# Substitutions in a minibinder against a bacterial pseudouridine synthase

Target sequence: MTLRPPSNIARQSSSAGVSLCRALSKLGLCSRKQAELLVAEGRVRVGGKVIRNGSVRVDPGRDRITVDDRRVVAERKVYLMINKPRGLVTTRDDPQDRGTVYDCLTGLDLPFVSPVGRLDKASEGLLLMTNDTRWANGLLDPSSHVAKTYHVQIGALRDEAMLARFRAGVTVDGELLTARSIEILRSGTRTAWLEIVLDEGRNRHIRRLFGAYDVEVLRLVRVAIGSLQLGDLAKGKARHLTADELALFA

Starting binder sequence: MTIEELEAALRRAKGQHQFAKLFLREVIEEKKEGSATPEDVQDQKDFVVWRKQNAESTARQLAEALAQ

Predicted starting complex, target first:
């Protein structure tokens, strides 16, 4: 049973604003989990009053929020890309203490940023990071149909009919997995490289697609999101998007 | 193709060529570490050449369209 607080300094409009913890995160101060700790420790004030309930609704554009007596204001917006190496998980805090994509940001002077989507631990390549939640949500919205382009290494192509099946789409566990396109980049006696364009990001989409016919994915690299190319960004490195690159998503 | 479409295709082709060159450097390091073969390196070298030629072809198409 969750007790509702009595009438408090937060306004009674439960449908307006956002939770205090979400507000702190959206302003770029910290993660939502970190906000919960700050609030529980009595370090957060709204309108001058200490608030210990992170679920209290606030309007970050109108309410005065402070942490440790410092006014919380919106951080400057940043937009980054990384070239994710395999072996890193797409999370800020990993309970299993594994390496994360934030290792690629070491030494950069950044406000708090979050990944836009994710890449599997075993996958590599282009991953976006930002503190602009509206921009991020626009890219992640399935209705945006933002294309993602992958280079995929598989074992040698032995049967052209197999490729035709993947192009037609494959039902896995009752779910139809499709791709916008699948093209051969190069093919040899040991392995083949494919270019695969997806309009959607289903869980382990490419690996499940090929797994349905026992085709092993040896390497999977995301090389583009929409028109943005990974280009020459070195593995494990990050950089800011240029103005021209950011405009590709407008 | 329109001029705008050719410009976008050229940006994509240049990005693809840049990535192929970067990936060649990665494959060369993997060969030194024993996780890639000399054939892997040669295959990637050939792919870099193909990407370069594709970008050059796209640039010529754009130049021709602009001259009209």
């Amino acid at each position: 049973m969750t007790l509702r607080p009595p009438s408090n300094i937060a306004r009674q409009s439960s449908s307006a604003g956002v939770s205090l913890c979400r507000a702190l995160s959206k302003l770029g101060l910290c993660s939502r989990k970190q906000a919960e700790l700050l609030v529980a420790e009595g370090r957060v004030r709204v309108g001058g009053k200490v608030i210990r309930n992170g679920s209290v609704r606030v309007d970050p554009g109108r309410d005065r929020i402070t942490v440790d007596d410092r006014r919380v204001v919106a951080e400057r917006k940043v937009y980054l890309m990384i070239n994710k190496p395999r072996g890193l998980v797409t999370t800020r805090d990993d309970p299993q203490d594994r390496g994360t994509v934030y290792d690629c940001l070491t030494g950069l002077d950044l406000p708090f940023v979050s990944p836009v989507g994710r890449l599997d631990k075993a996958s590599e390549g282009l991953l976006l990071m930002t503190n602009d939640t509206r921009w991020a949500n626009g890219l992640l919205d399935p209705s945006s149909h933002v294309a993602k382009t992958y280079h995929v290494q598989i074992g040698a192509l032995r049967d052209e009919a197999m490729l035709a099946r993947f192009r037609a789409g494959v039902t896995v566990d009752g779910e139809l997995l499709t791709a916008r396109s699948i093209e051969i980049l190069r093919s040899g006696t040991r392995t083949a490289w494919l270019e695969i364009v997806l309009d959607e990001g289903r869980n382990r989409h490419i690996r499940r697609l090929f797994g349905a016919y026992d085709v092993e994915v040896l390497r999977l690299v995301r090389v583009a999101i929409g028109s943005l190319q990974l280009g020459d960004l070195a593995k494990g490195k990050a950089r800011h998007l240029t103005a021209d690159e950011l405009a590709l998503f407008a | 193709m329109t001029i705008e479409e050719l410009e976008a295709a050229l940006r994509r082709a240049k990005g693809q060529h840049q990535f192929a060159k970067l990936f060649l450097r990665e494959v060369i390091e993997e060969k030194k570490e024993g996780s890639a073969t000399p054939e892997d390196v040669q295959d990637q070298k050939d792919f870099v050449v193909w990407r370069k030629q594709n970008a050059e072809s796209t640039a010529r198409q754009l130049a021709e369209a602009l001259a009209q």

The target was a bacterial pseudouridine synthase, or possibly one domain of it, and the binder was a 68-residue helical miniprotein. All structures and outcomes here were model predictions, which experiments might not bear out.

The site lay across several target strands and their neighboring loops. Binder helix 1 covered a stretch that mixed hydrophobic target residues (W193, V221, V223, L230) with charged ones (R219, D232, K235), while helix 2 faced the target segment from L185 to R190. Below, residues numbered up to 68 belong to the binder and all higher numbers to the target. Each trial was compared with the parent sequence, meaning the best design up to that point.

## Trial 1: Q16R/E26K

The Q16R/E26K variant was predicted to be a far worse binder than the parent sequence. In helix 1, Q16 had only grazed target E195 and Q229, whereas E26 had formed salt bridges with target R219 and K235. The variant could not be placed reliably on the target. A lysine facing those positive side chains would plausibly turn attraction into repulsion, although this trial did not separate the substitutions.

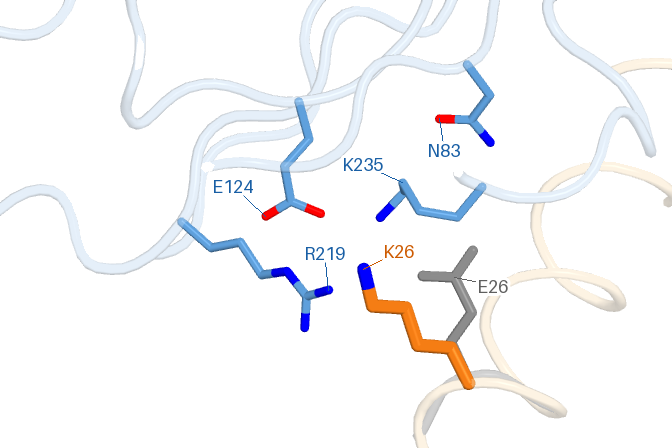
E26K overlaid on the parent pose near target N83, E124, R219 and K235, with the old side chain in gray, the new one in orange and target residues in blue. Here and below, any dashes link polar atoms that lie close in one sampled model; the text counts only contacts that most of the models share.

## Trial 2: E26V

E26V probably made a much poorer binder, according to the model. Valine offered no charge to pair with target R219 and K235, and no dependable binding mode emerged. Since this substitution added no positive charge, losing the salt bridges may have been damaging enough, perhaps compounded by valine's poor fit in helices.

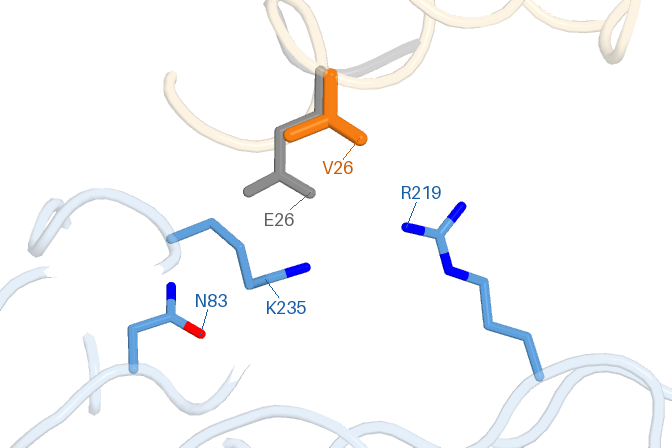
E26V overlaid on the parent pose beside target N83, R219 and K235.

## Trial 3: F47Y

F47Y strengthened predicted binding to the target. Like the phenylalanine before it, Y47 in helix 2 rested against target L185 and R186. Tyrosine keeps the aromatic ring and adds a hydroxyl, which may suit a surface that is part hydrocarbon and part charge. No hydrogen bond to the target appeared at Y47, though binder Q16 gained one to target E195, so the local contacts did not fully explain the gain. F47Y was carried forward.

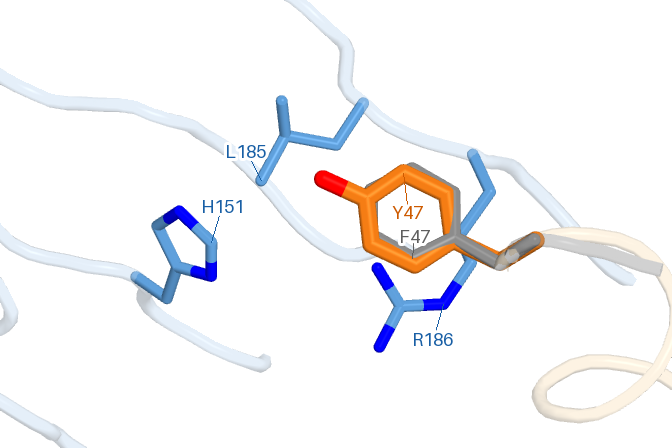
F47Y with target H151, L185 and R186.

## Trial 4: Q44E

Upon Q44E, the complex was predicted to form about as readily as before. In helix 2, the hydrogen bond from Q44 to target R186 became a salt bridge. Elsewhere, binder Q16 switched its hydrogen bond from target E195 to H151, and binder F19 lost contact with target G231. A charge pair must compete with water and often adds little over a neutral hydrogen bond, which may have applied here. The parent sequence kept Q44.

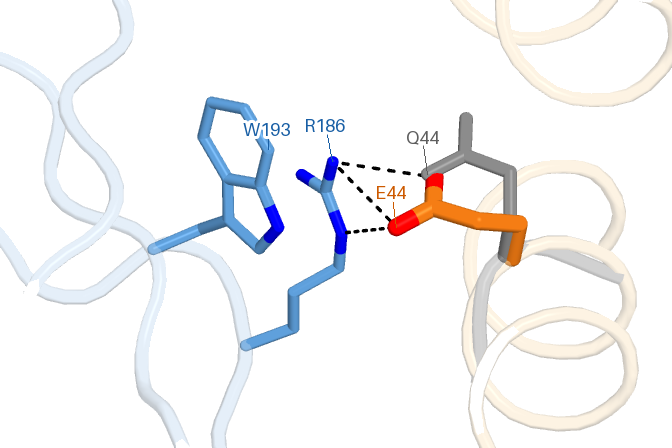
Q44E with target R186 and W193.

## Trial 5: F23W

Computed affinity after F23W showed a steep decline from the parent sequence. F23 in helix 1 had lain against target W193 and R219, but with tryptophan the binder's placement became uncertain. The larger double ring may have exceeded the space beside those residues.

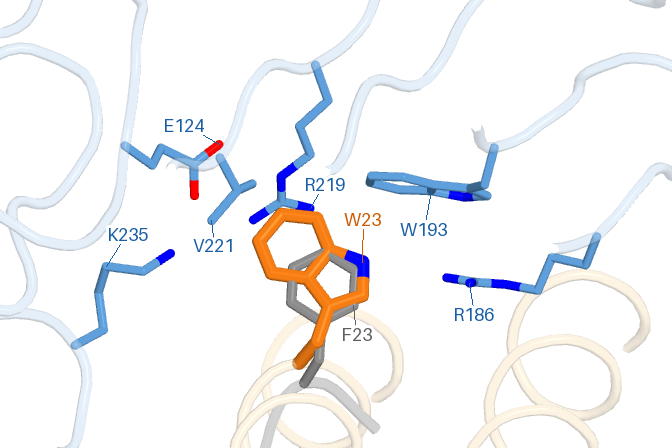
F23W overlaid on the parent pose among target R186, W193, R219 and V221.

## Trial 6: F23M/D43Q

The F23M/D43Q variant was modelled as a better binder than the parent sequence. M23 retained the contact with target W193 but gave up the one with R219. In helix 2, D43 had scarcely reached target R186 and G188, whereas Q43 settled against R186. Binder Q16 exchanged its hydrogen bond to target E195 for bonds to H151 and Q229, F19 lost its contact with G231, and E26 no longer sat close to the like-charged target E124.

Flexible methionine may have fitted better beside W193, and glutamine's extra length may have helped it reach R186, but neither was tested alone. Both joined F47Y in the parent sequence.

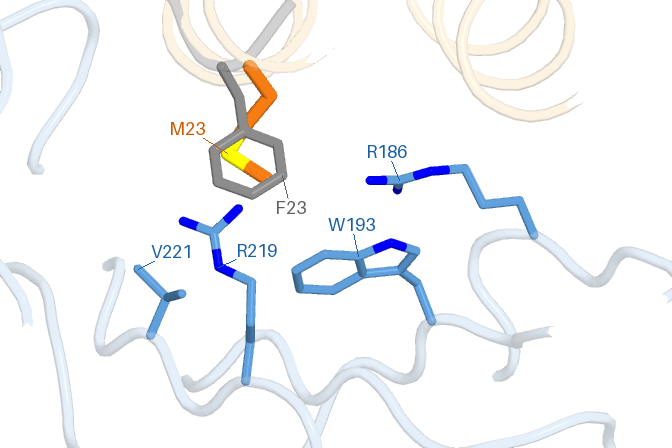
F23M with target R186, W193, R219 and V221.

## Trial 7: Q16P/E39D

By prediction, Q16P/E39D was probably a far weaker binder. Q16 had hydrogen-bonded to target H151 and Q229, while P16 merely leaned on Q229. In helix 2, E39 had rested on target T189 and hydrogen-bonded to it, backbone included, but the shorter D39 made no lasting contact. Binder R11 also lost touch with target L248. Proline cannot donate hydrogen bonds and tends to distort helices, which made it a plausible culprit, though the pair alone could not establish that.

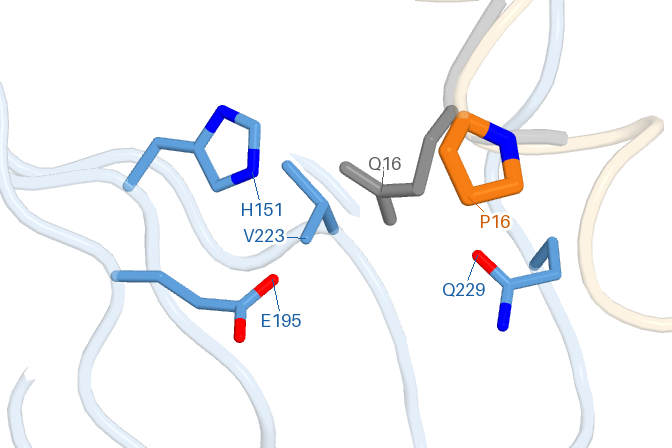
Q16P with target H151, E195, V223 and Q229.

## Trial 8: F19Q/R51N

F19Q/R51N greatly weakened modelled binding. F19 in helix 1 had nestled among target H151, V221, V223 and L230, whereas R51 in helix 2 had only brushed L185 and E195. The variant had no trustworthy position on the target. Putting a polar amide on a largely hydrophobic patch seemed the likelier cause, although R51N may have contributed.

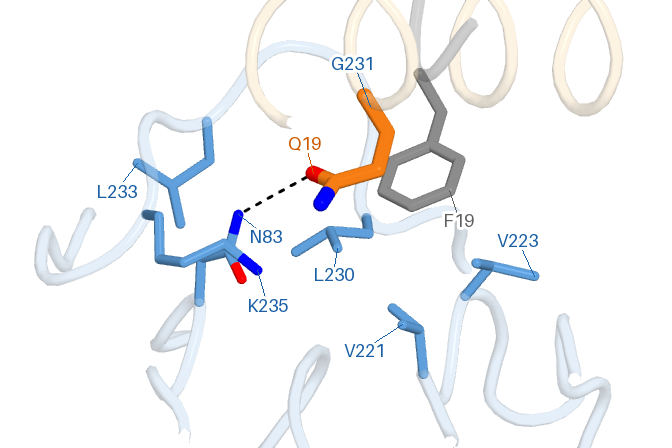
F19Q with target V221, V223, L230 and G231.

## Trial 9: L22I/Q44M

With L22I/Q44M, the complex was expected to form far less readily. L22 in helix 1 had lain against target D232, and Q44 had hydrogen-bonded to target R186. The new complex was too uncertain to assign contacts. Isoleucine branches closer to the backbone than leucine, and methionine lacks glutamine's amide, so altered shape, a lost polar contact or both could have been responsible.

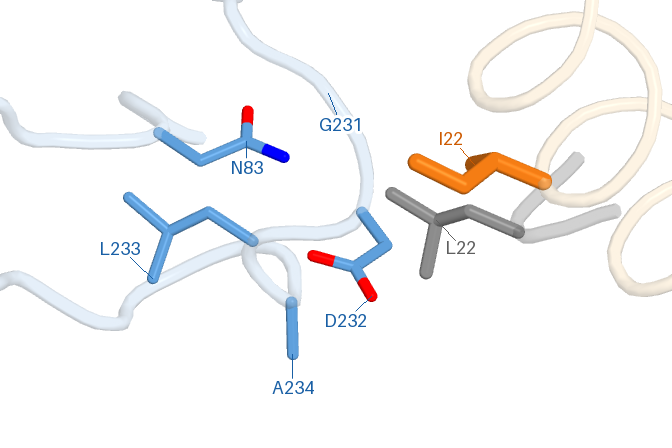
L22I with target N83 and the G231–A234 loop segment.

## Trial 10: E26W

Predicted affinity with E26W fell far below that of the parent sequence. Tryptophan could not reproduce the salt bridges to target R219 and K235, and the model found no convincing arrangement. Aromatic rings can interact favorably with cations, but this result, together with the valine and lysine variants, suggested that the position needed a negative charge.

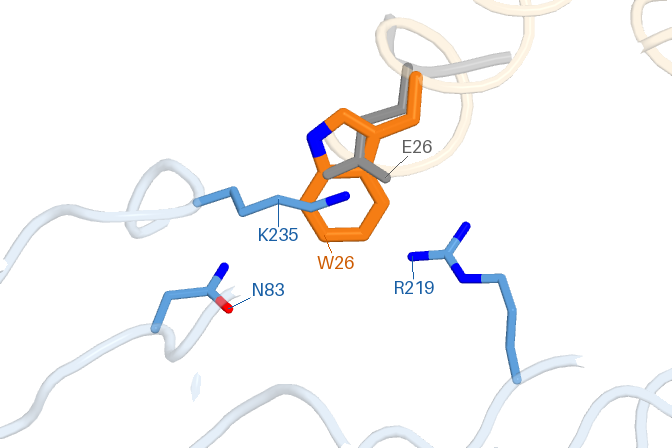
E26W overlaid on the parent pose near target N83, R219 and K235.

## Trial 11: E30R/Q44L

The E30R/Q44L variant was computed to be a much worse binder than the parent sequence. E30 in helix 1 had been in marginal contact with target R219, and R30 found no stable partner. L44 only skimmed target R186, to which Q44 had hydrogen-bonded. Binder Q16 traded its bonds to target H151 and Q229 for one to E195, and E39 lost a hydrogen bond to T189. Either positive charge near R219 or the loss of a polar partner for R186 could have hurt.

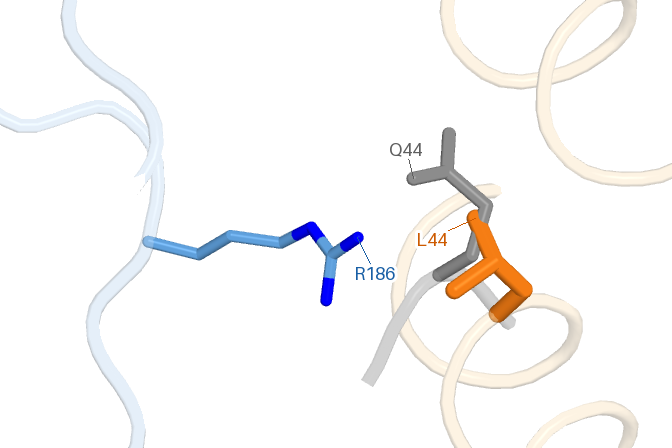
Q44L beside target R186.

## Trial 12: E39Y

The prediction marked E39Y as probably a far poorer binder. E39 had hydrogen-bonded to target T189, whereas the tyrosine variant could not be docked with any certainty. A bulky, rigid ring may have been hard to accommodate against this loop, though there were no reliable new contacts to confirm it.

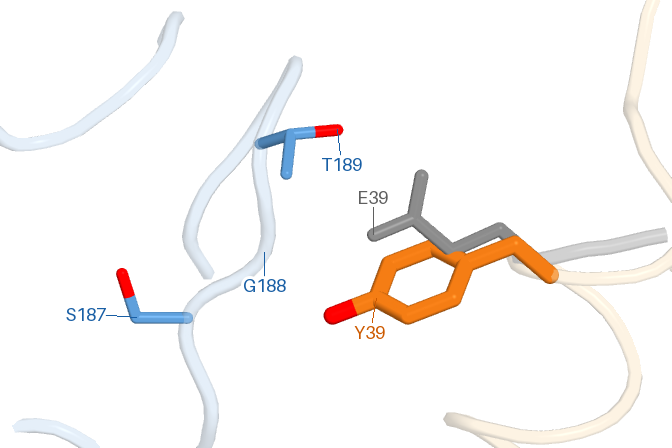
E39Y overlaid on the parent pose beside target S187, G188 and T189.

## Trial 13: Q18N/L22T

Q18N/L22T sharply reduced predicted binding. In helix 1, Q18 had sat against target G231 and D232, with L22 also on D232. The variant's binding mode was unresolved. Both substitutions shortened side chains facing the same loop and may have left a gap there, but their individual effects were unknown.

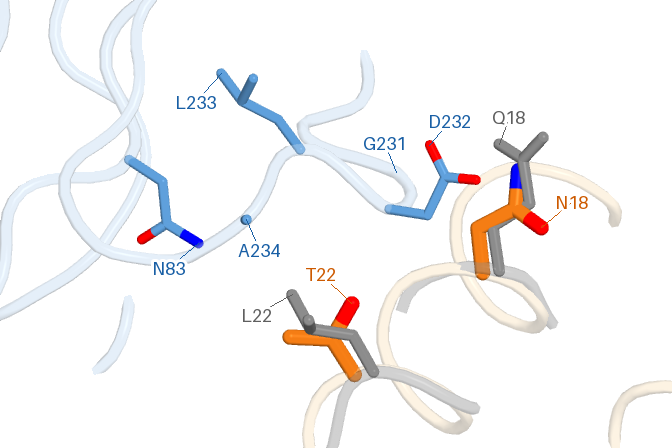
Q18N/L22T overlaid on the parent pose near target N83 and G231–A234.

## Trial 14: E39D

Upon E39D, the modelled complex formed about as readily as with the parent sequence. Aspartate, one carbon shorter, lost glutamate's contacts with target T189. Binder Q16 also lost its bond to target Q229, and E26 came near target E124 again. The T189 contacts therefore seemed dispensable, which pointed to Q16P as the main problem in trial 7 and to tyrosine's bulk or lack of charge in trial 12. The parent sequence kept E39.

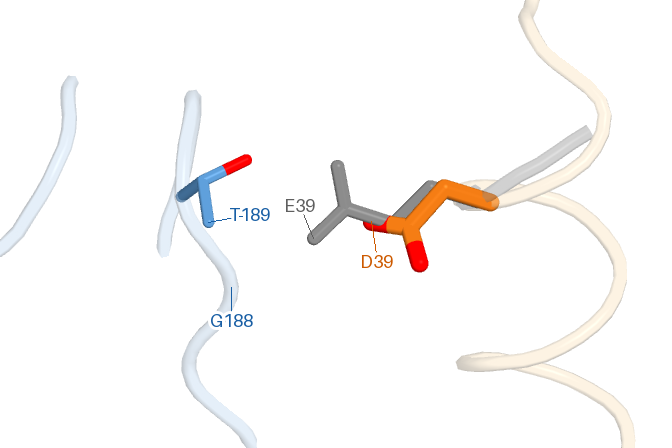
E39D with target G188 and T189.

## Trial 15: R11H/F19R

Expected affinity after R11H/F19R dropped steeply from the parent sequence. In helix 1, R11 had contacted target L248, and F19 had covered target H151, V221, V223 and L230. No credible complex was obtained. Burying arginine's charge on that patch would be costly, in line with the F19Q variant, although neither trial changed position 19 alone.

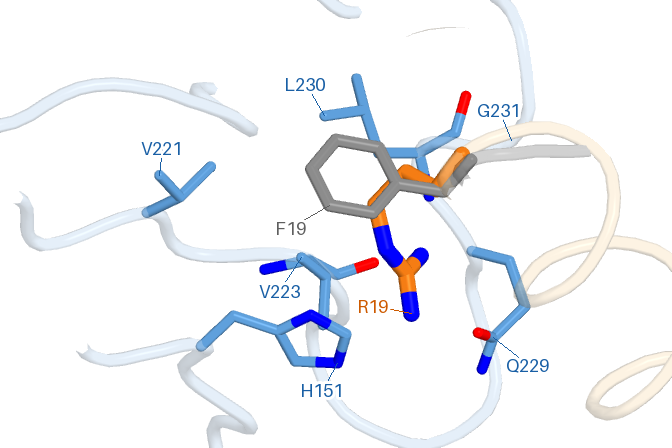
F19R overlaid on the parent pose among target H151, V221, V223 and L230.

## Trial 16: L22Y

The L22Y variant was predicted to bind far worse than the parent sequence. Y22 kept leucine's contact with target D232 and also reached A234. However, binder Q16 swapped its bonds to target H151 and Q229 for one to E195, and E39 lost a hydrogen bond to T189. The larger ring may have nudged the whole binder, gaining local contact at the expense of the overall fit.

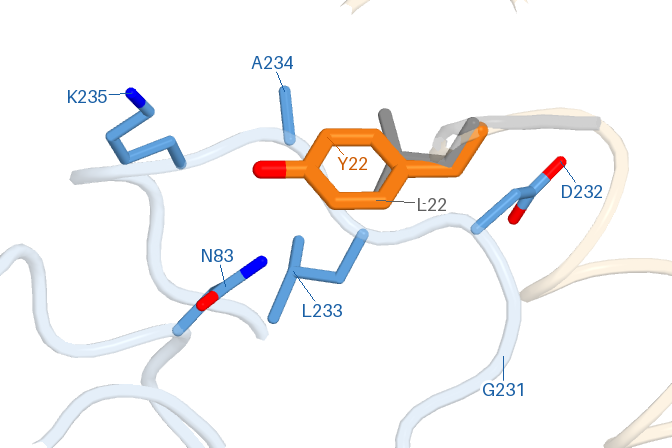
L22Y with target N83 and G231–K235.

## Trial 17: G15V

G15V probably gave a much weaker binder, as modelled. G15 in helix 1 had made only glancing contact with target Q229 and G231, and the valine variant had no well-defined placement. Glycine's lack of a side chain may have let the helix approach this loop closely, leaving no room for valine.

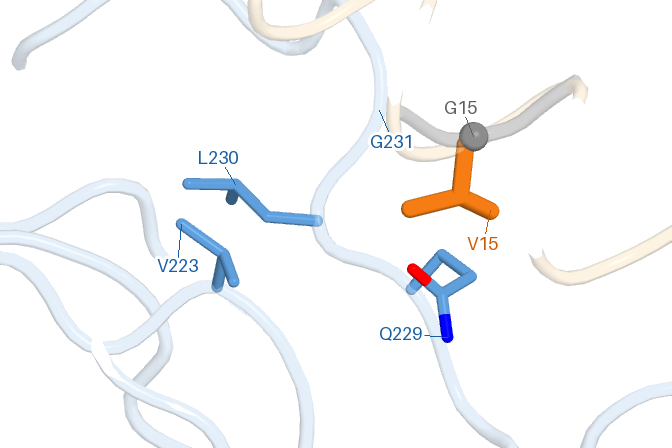
G15V overlaid on the parent pose near target V223, Q229, L230 and G231.

## The final design: F23M/D43Q/F47Y

The best design came from trial 6 and carried F23M/D43Q/F47Y. It was predicted to bind far better than the starting design, and its interface was modelled with confidence.

Final binder sequence: MTIEELEAALRRAKGQHQFAKLMLREVIEEKKEGSATPEDVQQQKDYVVWRKQNAESTARQLAEALAQ

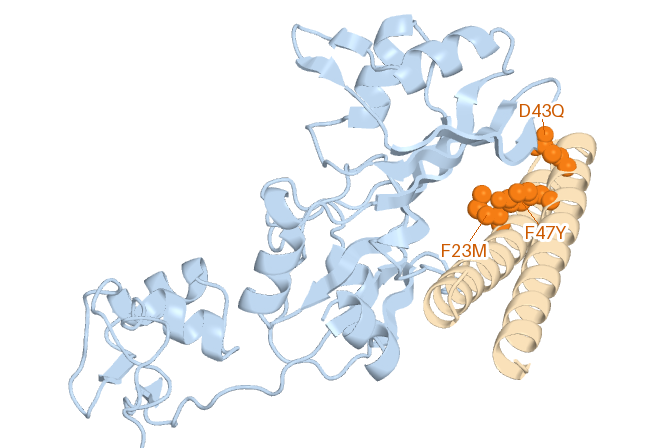
The final complex, with the target in pale blue, the binder in pale orange and the side chains changed by F23M/D43Q/F47Y as orange spheres.

## What this target wants from a binder

On helix 1, the predictions favored a hydrophobic anchor beside a charged one: F19 on target H151, V221, V223 and L230, and acidic E26 paired with target R219 and K235. Around them, they favored a close fit, with glycine at 15, a hydrogen-bonding glutamine at 16, and Q18 and L22 against the target loop at D232.

On helix 2, they favored tyrosine at 47 against target L185 and R186, and a polar partner for R186 at 44, where glutamine and glutamate did about equally well. Q43, also on R186, was favored jointly with helix 1's M23 on target W193. Either acidic residue served at 39. Binder D40 formed a salt bridge with target R190, and R12 lay against target Q229, but neither was varied.

The predictions argued against removing the charge at 26 and against bulkier side chains at 15, 22, 23 and 39. With less certainty, because the evidence came from paired substitutions, they also disfavored proline at 16, polar or charged residues at 19, shorter side chains at 18 and 22, and hydrophobic ones at 44.